Designing an antibody against a clostridial YdhG-like protein

A protein surface that mixes carboxylates with hydrophobic side chains poses a chemical problem: covering it removes water from both, which is favorable for the oily groups and costly for the charged ones. The largely helical site considered here, on a YdhG-like domain-containing protein from Clostridia, is such a surface. The binder is an antibody Fv. Every structure and outcome below comes from computational prediction, with no assay behind it.

Target sequence: MGAASVPEYVASLNEEQQRHIRAFIGFMNTEFPQLTNKISFSMPMWLVGKKMNEGYVAISAAKNHFSIHFSDEAFLNGLAESLPACKKGKRCINIKYGDEKSLHVVEESISDFLKLYHS

Starting antibody: VH: QVQLVQSGAEVKKPGASVKVSCKASGYNSEFILVSWVRQAPGQGIEWMGWIVILNGKTNYAQKVQGRVTMTTDRSTSTAYMDLRSLRSDDTAVYYCARVYIFALSGGGYFYYIDVWGQGTTVTVSS VL: DVVMTQSPLSLPVTLGQPASISCRSSQSLLHSNGYNYLNWFQQRPGQSPRRLIYKASDRVSGVPDRFSGSGSGTDFTLKISRVEAEDVGFYYCMQSLHSPPTFGGGTKVEIK

Structure prediction before any mutation:
Amino acid sequence: MGAASVPEYVASLNEEQQRHIRAFIGFMNTEFPQLTNKISFSMPMWLVGKKMNEGYVAISAAKNHFSIHFSDEAFLNGLAESLPACKKGKRCINIKYGDEKSLHVVEESISDFLKLYHS
Amino acid sequence: QVQLVQSGAEVKKPGASVKVSCKASGYNSEFILVSWVRQAPGQGIEWMGWIVILNGKTNYAQKVQGRVTMTTDRSTSTAYMDLRSLRSDDTAVYYCARVYIFALSGGGYFYYIDVWGQGTTVTVSS
Amino acid sequence: DVVMTQSPLSLPVTLGQPASISCRSSQSLLHSNGYNYLNWFQQRPGQSPRRLIYKASDRVSGVPDRFSGSGSGTDFTLKISRVEAEDVGFYYCMQSLHSPPTFGGGTKVEIK
């Protein structure tokens, strides 16, 4: 439960989960190498600014989906409007494993959002 | 919750300029993109442009390009819209709104507005 | 730009009776993802606009169920099943799919 590092978190996952989580981590680290990726609230998290209220993106694996978490609730509400196949949680959006179409929309939206506010 | 509070009504002569303010308050987030729109009497709402409060990046509508300057004061979370060379057809209620832009699968984008200012009436009369 | 045409421009209604507002778009608002990117906003006298309906038919959380949206492609309708005094004000449709986003001219709802 309490993985101390991102590699430890990923190592605790099954093969399908690892594949999807590694792919998202790769996307974030390639697109935003300036952001620090570390464990927070028991999941891999990127702080977008210096403080939590300046923003974060995080990812967690569940049995049948992975969840992408955002600090900005309005961003999530709008993102959910673009994704008919995904369910929105309070501070996350759930993407089924293998749903590459939804994942690409999320990745493009994250990229546009972060570049607009933090480039 | 985020609230957007705008400056008060203005009466101007043709050729003057006006500067409208829009202060974000309540929930302090640096993730604020402010769009400016306006509505002339009896007309639809017209998009003027947007600005990011954090870094001052702007995008202006073609119709007002060259006459508008949007700026920010990050320390007060305030956006400003300065419209110059006023004409009688600039008489309108001016609104600021918080906006997000999202990509869509299959191409294109959509625009999401979550909160609006109360509006600022600008009257341009000779 | 996409033209949004609302009708009627003025809508006097009797309290407790239904009201219906039409909106037509010069271009389709139906995306290949199956959603129509049409929004309805309400502006009460002296207040800021608020979003009532998104994706043509989905109510924003906290919006009373007497408000309903319908339509697809280019033709959309907002209905108020039983008008209340607090429903007085302007109603706007807005397309959010095409750049720039554009609004209808508005419909003024009044109690007669």

The prefixes H: and L: mark the antibody's heavy and light chains, and unprefixed residues belong to the target. Numbering is sequential along each chain rather than by an antibody scheme. Each design is made from the parent sequence, meaning the best so far. The starting antibody has no reliably predicted position on the target.

Problem 1. Indicate whether H:Leu33Ile, in CDR-H1, raises, lowers or preserves predicted binding.

Solution. It preserves predicted binding, and the parent sequence stays. The mutation only moves a branch in a hydrophobic side chain, and neither version docks convincingly.

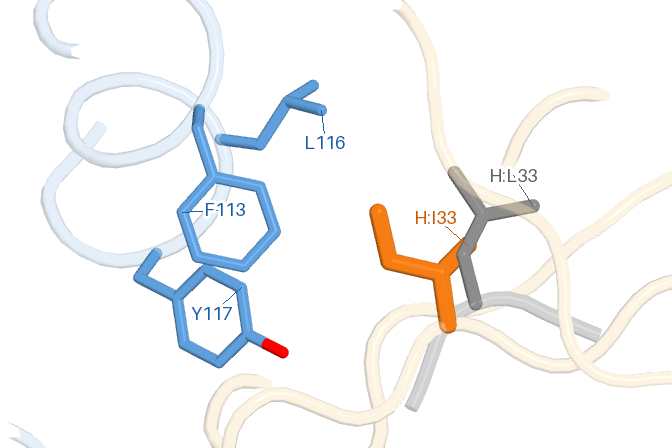
H:Leu33Ile, with the old side chain in gray, the new one in orange, and target residues Phe113, Leu116 and Tyr117 in blue. These views use one predicted model apiece and draw its polar contacts as dashes; the text counts only contacts that most of the models share.

Problem 2. Do H:Phe102Gln in CDR-H3 and L:Tyr35His in CDR-L1 leave modelled binding better or worse?

Solution. Worse in the model, so both are dropped. Each trades a large aromatic group for a smaller, more polar one, but there are no dependable contacts to explain the loss.

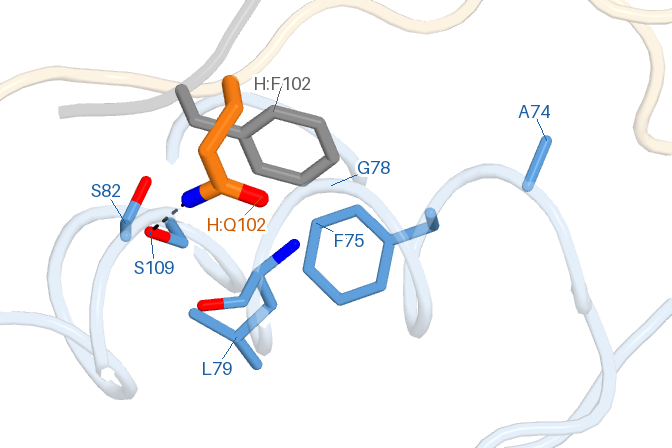
H:Phe102Gln with target residues including Phe75, Gly78 and Leu79.

Problem 3. True or false: H:Phe31Val in CDR-H1 with H:Tyr100His in CDR-H3 costs some predicted binding.

Solution. True, predicted binding is lost, and neither is kept. Both side chains shrink, but the docking remains uncertain and the cause unclear.

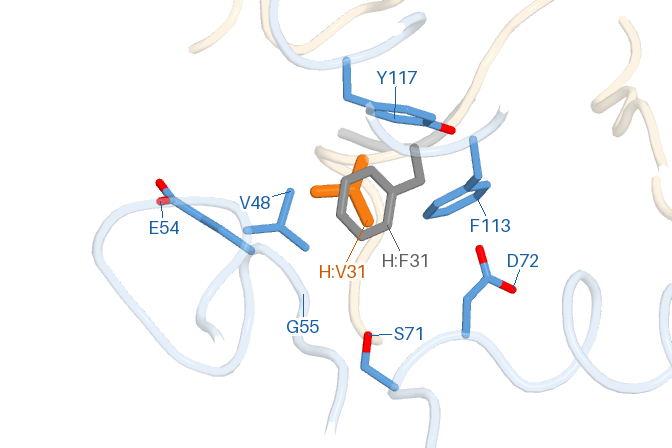
H:Phe31Val with target residues including Val48, Asp72, Phe113 and Tyr117.

Problem 4. Describe how the CDR-H2 variant H:Val52Ile is expected to bind compared with the parent sequence.

Solution. It is expected to bind much as the parent does, and is not adopted. The isoleucine, one carbon larger, finds no consistent partner on the target.

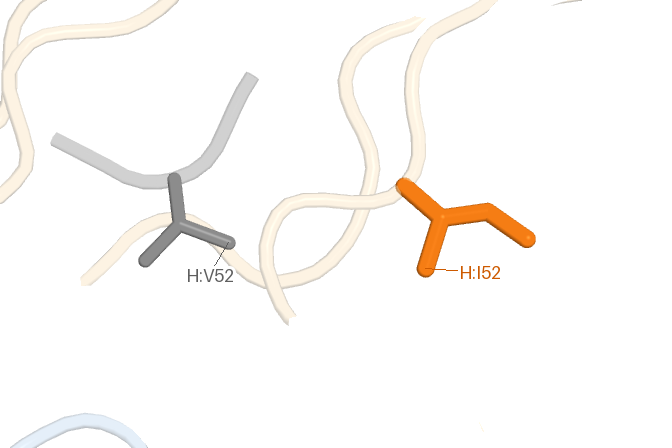
H:Val52Ile, with the old binder laid onto the new pose and no target residue near enough to draw.

Problem 5. Claim: H:Asp114Glu in CDR-H3 with framework mutation L:Tyr54Trp makes a better predicted binder. Agree or disagree?

Solution. Disagree; predicted binding is worse, and the parent stands. Both side chains grow while keeping their character. With no trustworthy pose, contacts offer no explanation.

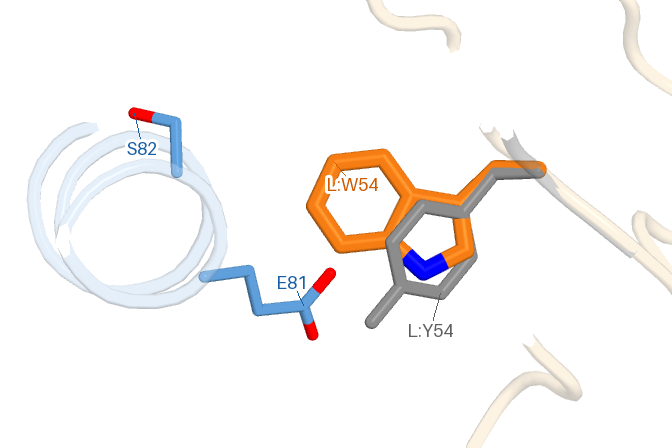
L:Tyr54Trp near target Glu81 and Ser82, with the old binder laid onto the new pose.

Problem 6. Would the CDR-H3 variant H:Phe110Arg be predicted to bind less well than the parent sequence?

Solution. No, it is predicted to bind far better, and becomes the parent. The previously uncertain complex now has a defined pose. The arginine lies against Glu81, forms a salt bridge with it, and hydrogen bonds to Ser82 and the Gly78 backbone. Its guanidinium group offers charge and hydrogen bond donors that phenylalanine lacks, which probably anchors the loop.

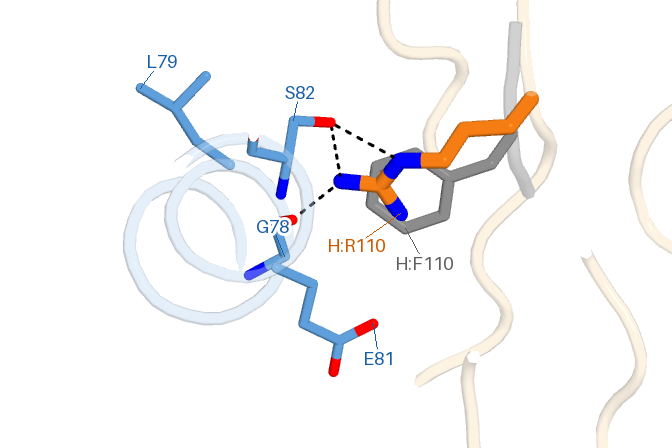
H:Phe110Arg with target Gly78, Leu79, Glu81 and Ser82.

Problem 7. Indicate whether H:Leu33Asn in CDR-H1 with H:Tyr109Asp in CDR-H3 raises, lowers or preserves computed binding.

Solution. The pair lowers computed binding sharply and is discarded. In the parent, H:Leu33 grazes Leu116 and Tyr117, and H:Tyr109 hydrogen bonds to Glu108. After mutation the pose becomes unreliable. Aspartate may be repelled by Glu108 and Asp112, although losing the leucine could also matter.

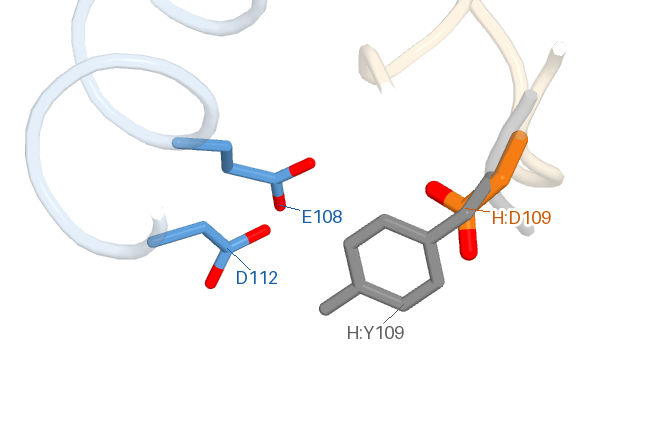
H:Tyr109Asp with target Glu108 and Asp112.

Problem 8. Does H:Leu54Gln, in CDR-H2, leave modelled binding better or worse?

Solution. Better in the model, and it is carried forward. Leucine rests against Tyr117, whereas glutamine only brushes it, and H:Trp50 gains contact with Leu116. A polar side chain may suit this spot while letting its neighbors settle.

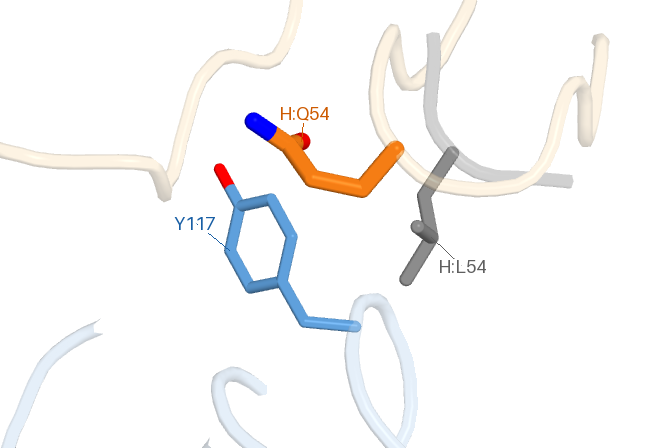
H:Leu54Gln beside target Tyr117.

Problem 9. True or false: H:Phe102Leu with H:Tyr109Arg, both in CDR-H3, costs some predicted binding.

Solution. False; predicted binding rises, and both join the parent sequence. Leucine keeps the phenylalanine's contacts with Phe75 and Gly78, though not Leu79. Where tyrosine touches and hydrogen bonds to Asp112, arginine forms salt bridges with both Glu108 and Asp112.

Elsewhere, H:Ala103 gains contact with Val105 and a backbone hydrogen bond to Ser109, and H:Asp114 meets Ala74, while H:Phe31 leaves Val48 and H:Val52 leaves Tyr117. Charge pairing is a plausible source of the gain, but neither mutation is tested alone.

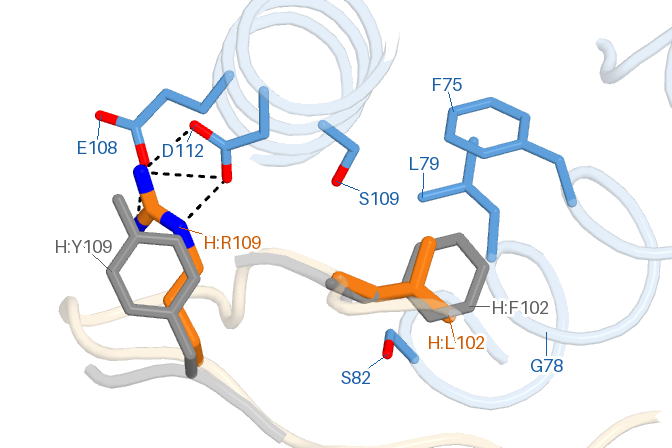
H:Phe102Leu and H:Tyr109Arg with target residues including Phe75, Gly78, Glu108 and Asp112.

Problem 10. Describe how a design with H:Leu102His and H:Arg110Tyr, both in CDR-H3, is expected to bind compared with its parent.

Solution. It is expected to bind far more weakly, and is rejected. Histidine retains the leucine's contacts, reaches Leu79, and hydrogen bonds to the Phe75 and Leu79 backbones. Tyrosine touches and hydrogen bonds to Glu81, but the arginine's salt bridge and its bonds to Gly78 and Ser82 disappear. That loss, the burial of a polar histidine, or both may outweigh the new contacts.

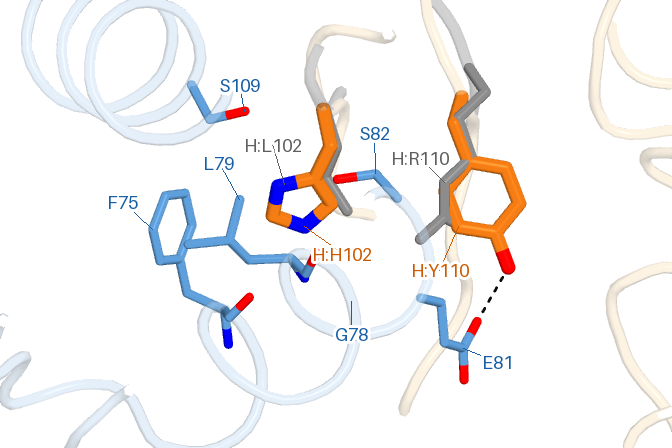
H:Leu102His and H:Arg110Tyr with target residues including Phe75, Gly78, Leu79, Glu81 and Ser82.

Problem 11. Claim: H:Phe31Ile in CDR-H1 with framework mutation L:Tyr54Arg makes a better predicted binder. Agree or disagree?

Solution. Agree; predicted binding improves, and both are kept. Phenylalanine only skims Tyr117, whereas isoleucine nestles against Phe113, Leu114 and Tyr117. The arginine keeps the tyrosine's contact with Glu81 and adds a salt bridge. H:Arg110 and L:Tyr35 also close against Glu81, and L:Tyr37 replaces L:Lys55 in hydrogen bonding to its backbone. Hydrophobic fit and charge pairing may both contribute, and this design cannot separate them.

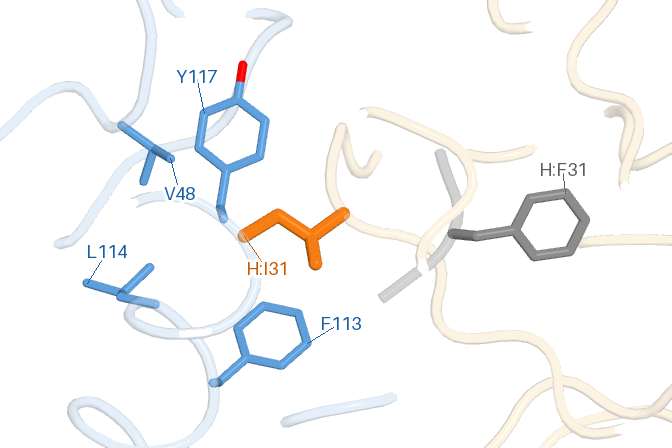
H:Phe31Ile with target Val48, Phe113, Leu114 and Tyr117, the old binder laid onto the new pose.

Problem 12. Would the CDR-H2 variant H:Gln54Ile be predicted to bind less well than the parent sequence?

Solution. Yes, less well by prediction, so glutamine stays. Both side chains lie against Tyr117 here. With isoleucine, however, H:Ile31 loses Tyr117, and H:Arg110 and L:Tyr35 no longer press on Glu81, although L:Lys55 regains its hydrogen bond. Glutamine outperforms both leucine and isoleucine, suggesting that this position prefers polarity despite its aromatic neighbor.

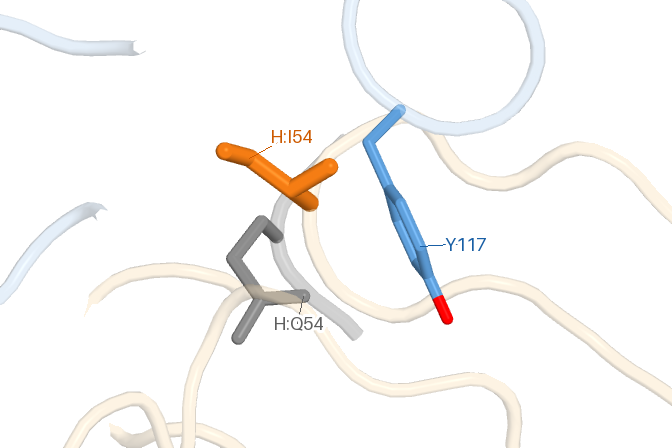
H:Gln54Ile beside target Tyr117.

Problem 13. Indicate whether H:Asn28Trp in CDR-H1 with H:Tyr112Asn in CDR-H3 raises, lowers or preserves computed binding.

Solution. The pair greatly lowers computed binding, and neither is kept. H:Asn28 has no regular partner, while tryptophan reaches Tyr56 and Ser71. H:Tyr112 covers Asn77, Gly78 and Glu81, and asparagine gives up all of these. The lost ring is a likely cause, though the tryptophan may share the blame.

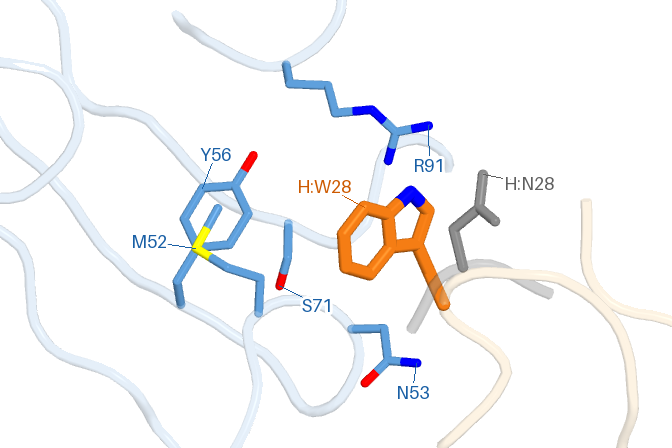
H:Asn28Trp with target residues including Tyr56 and Ser71.

Problem 14. Does H:Tyr112Thr alone, in CDR-H3, leave modelled binding better or worse?

Solution. Far worse in the model, so tyrosine stays. Threonine loses Asn77 and Gly78 and scarcely reaches Glu81. The antibody shifts, making some new contacts but breaking those of H:Arg98 and H:Tyr100 with Asp72, including a salt bridge. Glycine leaves a shallow hollow on a helix, and a broad ring over Gly78 probably steadies the whole pose.

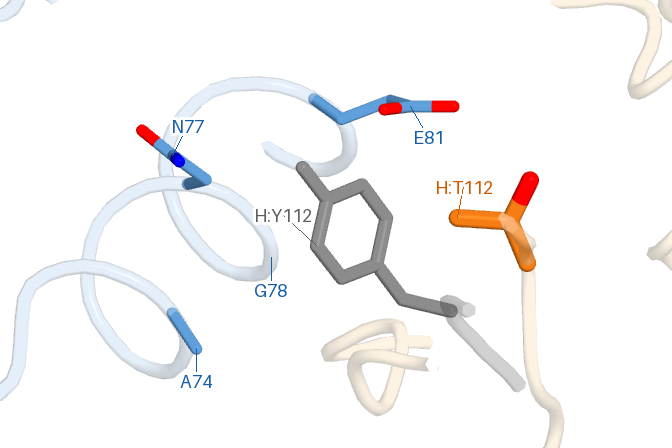
H:Tyr112Thr with target Ala74, Asn77, Gly78 and Glu81.

Problem 15. True or false: H:Ile31Ser, in CDR-H1, costs some predicted binding.

Solution. True, predicted binding falls, and isoleucine is retained. Serine holds none of the contacts with Phe113, Leu114 and Tyr117, and packing around Glu81 also loosens. It appears too small and polar for this hydrophobic patch.

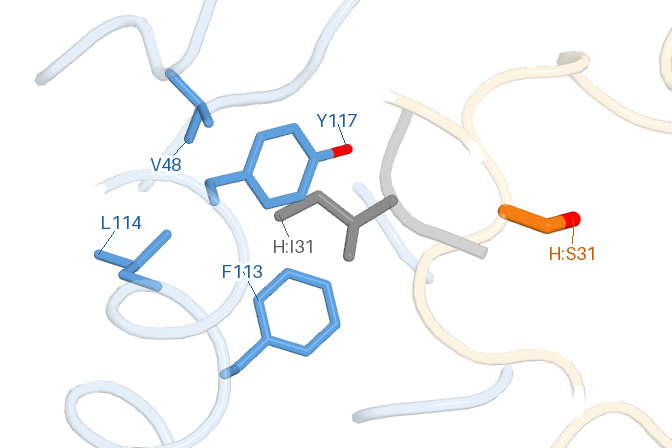
H:Ile31Ser with target Val48, Phe113, Leu114 and Tyr117.

The best design overall is that of Problem 11, carrying H:Phe31Ile, H:Leu54Gln, H:Phe102Leu, H:Tyr109Arg, H:Phe110Arg and L:Tyr54Arg. Its interface is confidently modelled, and its predicted binding is far better than that of the starting antibody.

Final antibody: VH: QVQLVQSGAEVKKPGASVKVSCKASGYNSEIILVSWVRQAPGQGIEWMGWIVIQNGKTNYAQKVQGRVTMTTDRSTSTAYMDLRSLRSDDTAVYYCARVYILALSGGGRRYYIDVWGQGTTVTVSS VL: DVVMTQSPLSLPVTLGQPASISCRSSQSLLHSNGYNYLNWFQQRPGQSPRRLIRKASDRVSGVPDRFSGSGSGTDFTLKISRVEAEDVGFYYCMQSLHSPPTFGGGTKVEIK

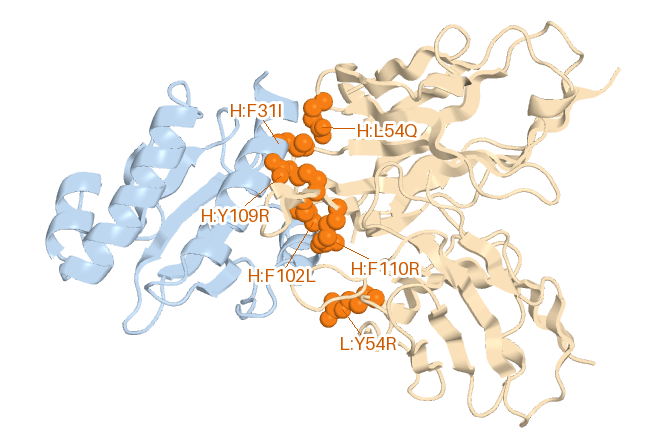
The whole final complex, with the target pale blue, the binder pale orange, and side chains that differ from the start as orange spheres.

Against this target, the predictions favor positive side chains facing the carboxylates. The clearest case is H:Arg110, which engages Glu81, Ser82 and the Gly78 backbone. L:Arg54 at Glu81 and H:Arg109 at Glu108 and Asp112 fit the pattern, though each arrives with another mutation. The unmutated L:Arg51 and H:Arg98 pair with Glu81 and Asp72, respectively.

The predictions also favor the aromatic ring of H:Tyr112 over Gly78, the branched hydrophobic H:Ile31 against Phe113, Leu114 and Tyr117, and the polar H:Gln54 beside Tyr117. They disfavor small polar replacements for H:Tyr112 or H:Ile31, aliphatic ones for H:Gln54, and aromatic ones for H:Arg110. More tentatively, since the evidence comes from paired mutations, they favor keeping H:Leu102 nonpolar against Phe75, Gly78 and Leu79, and avoiding an acid in place of H:Arg109.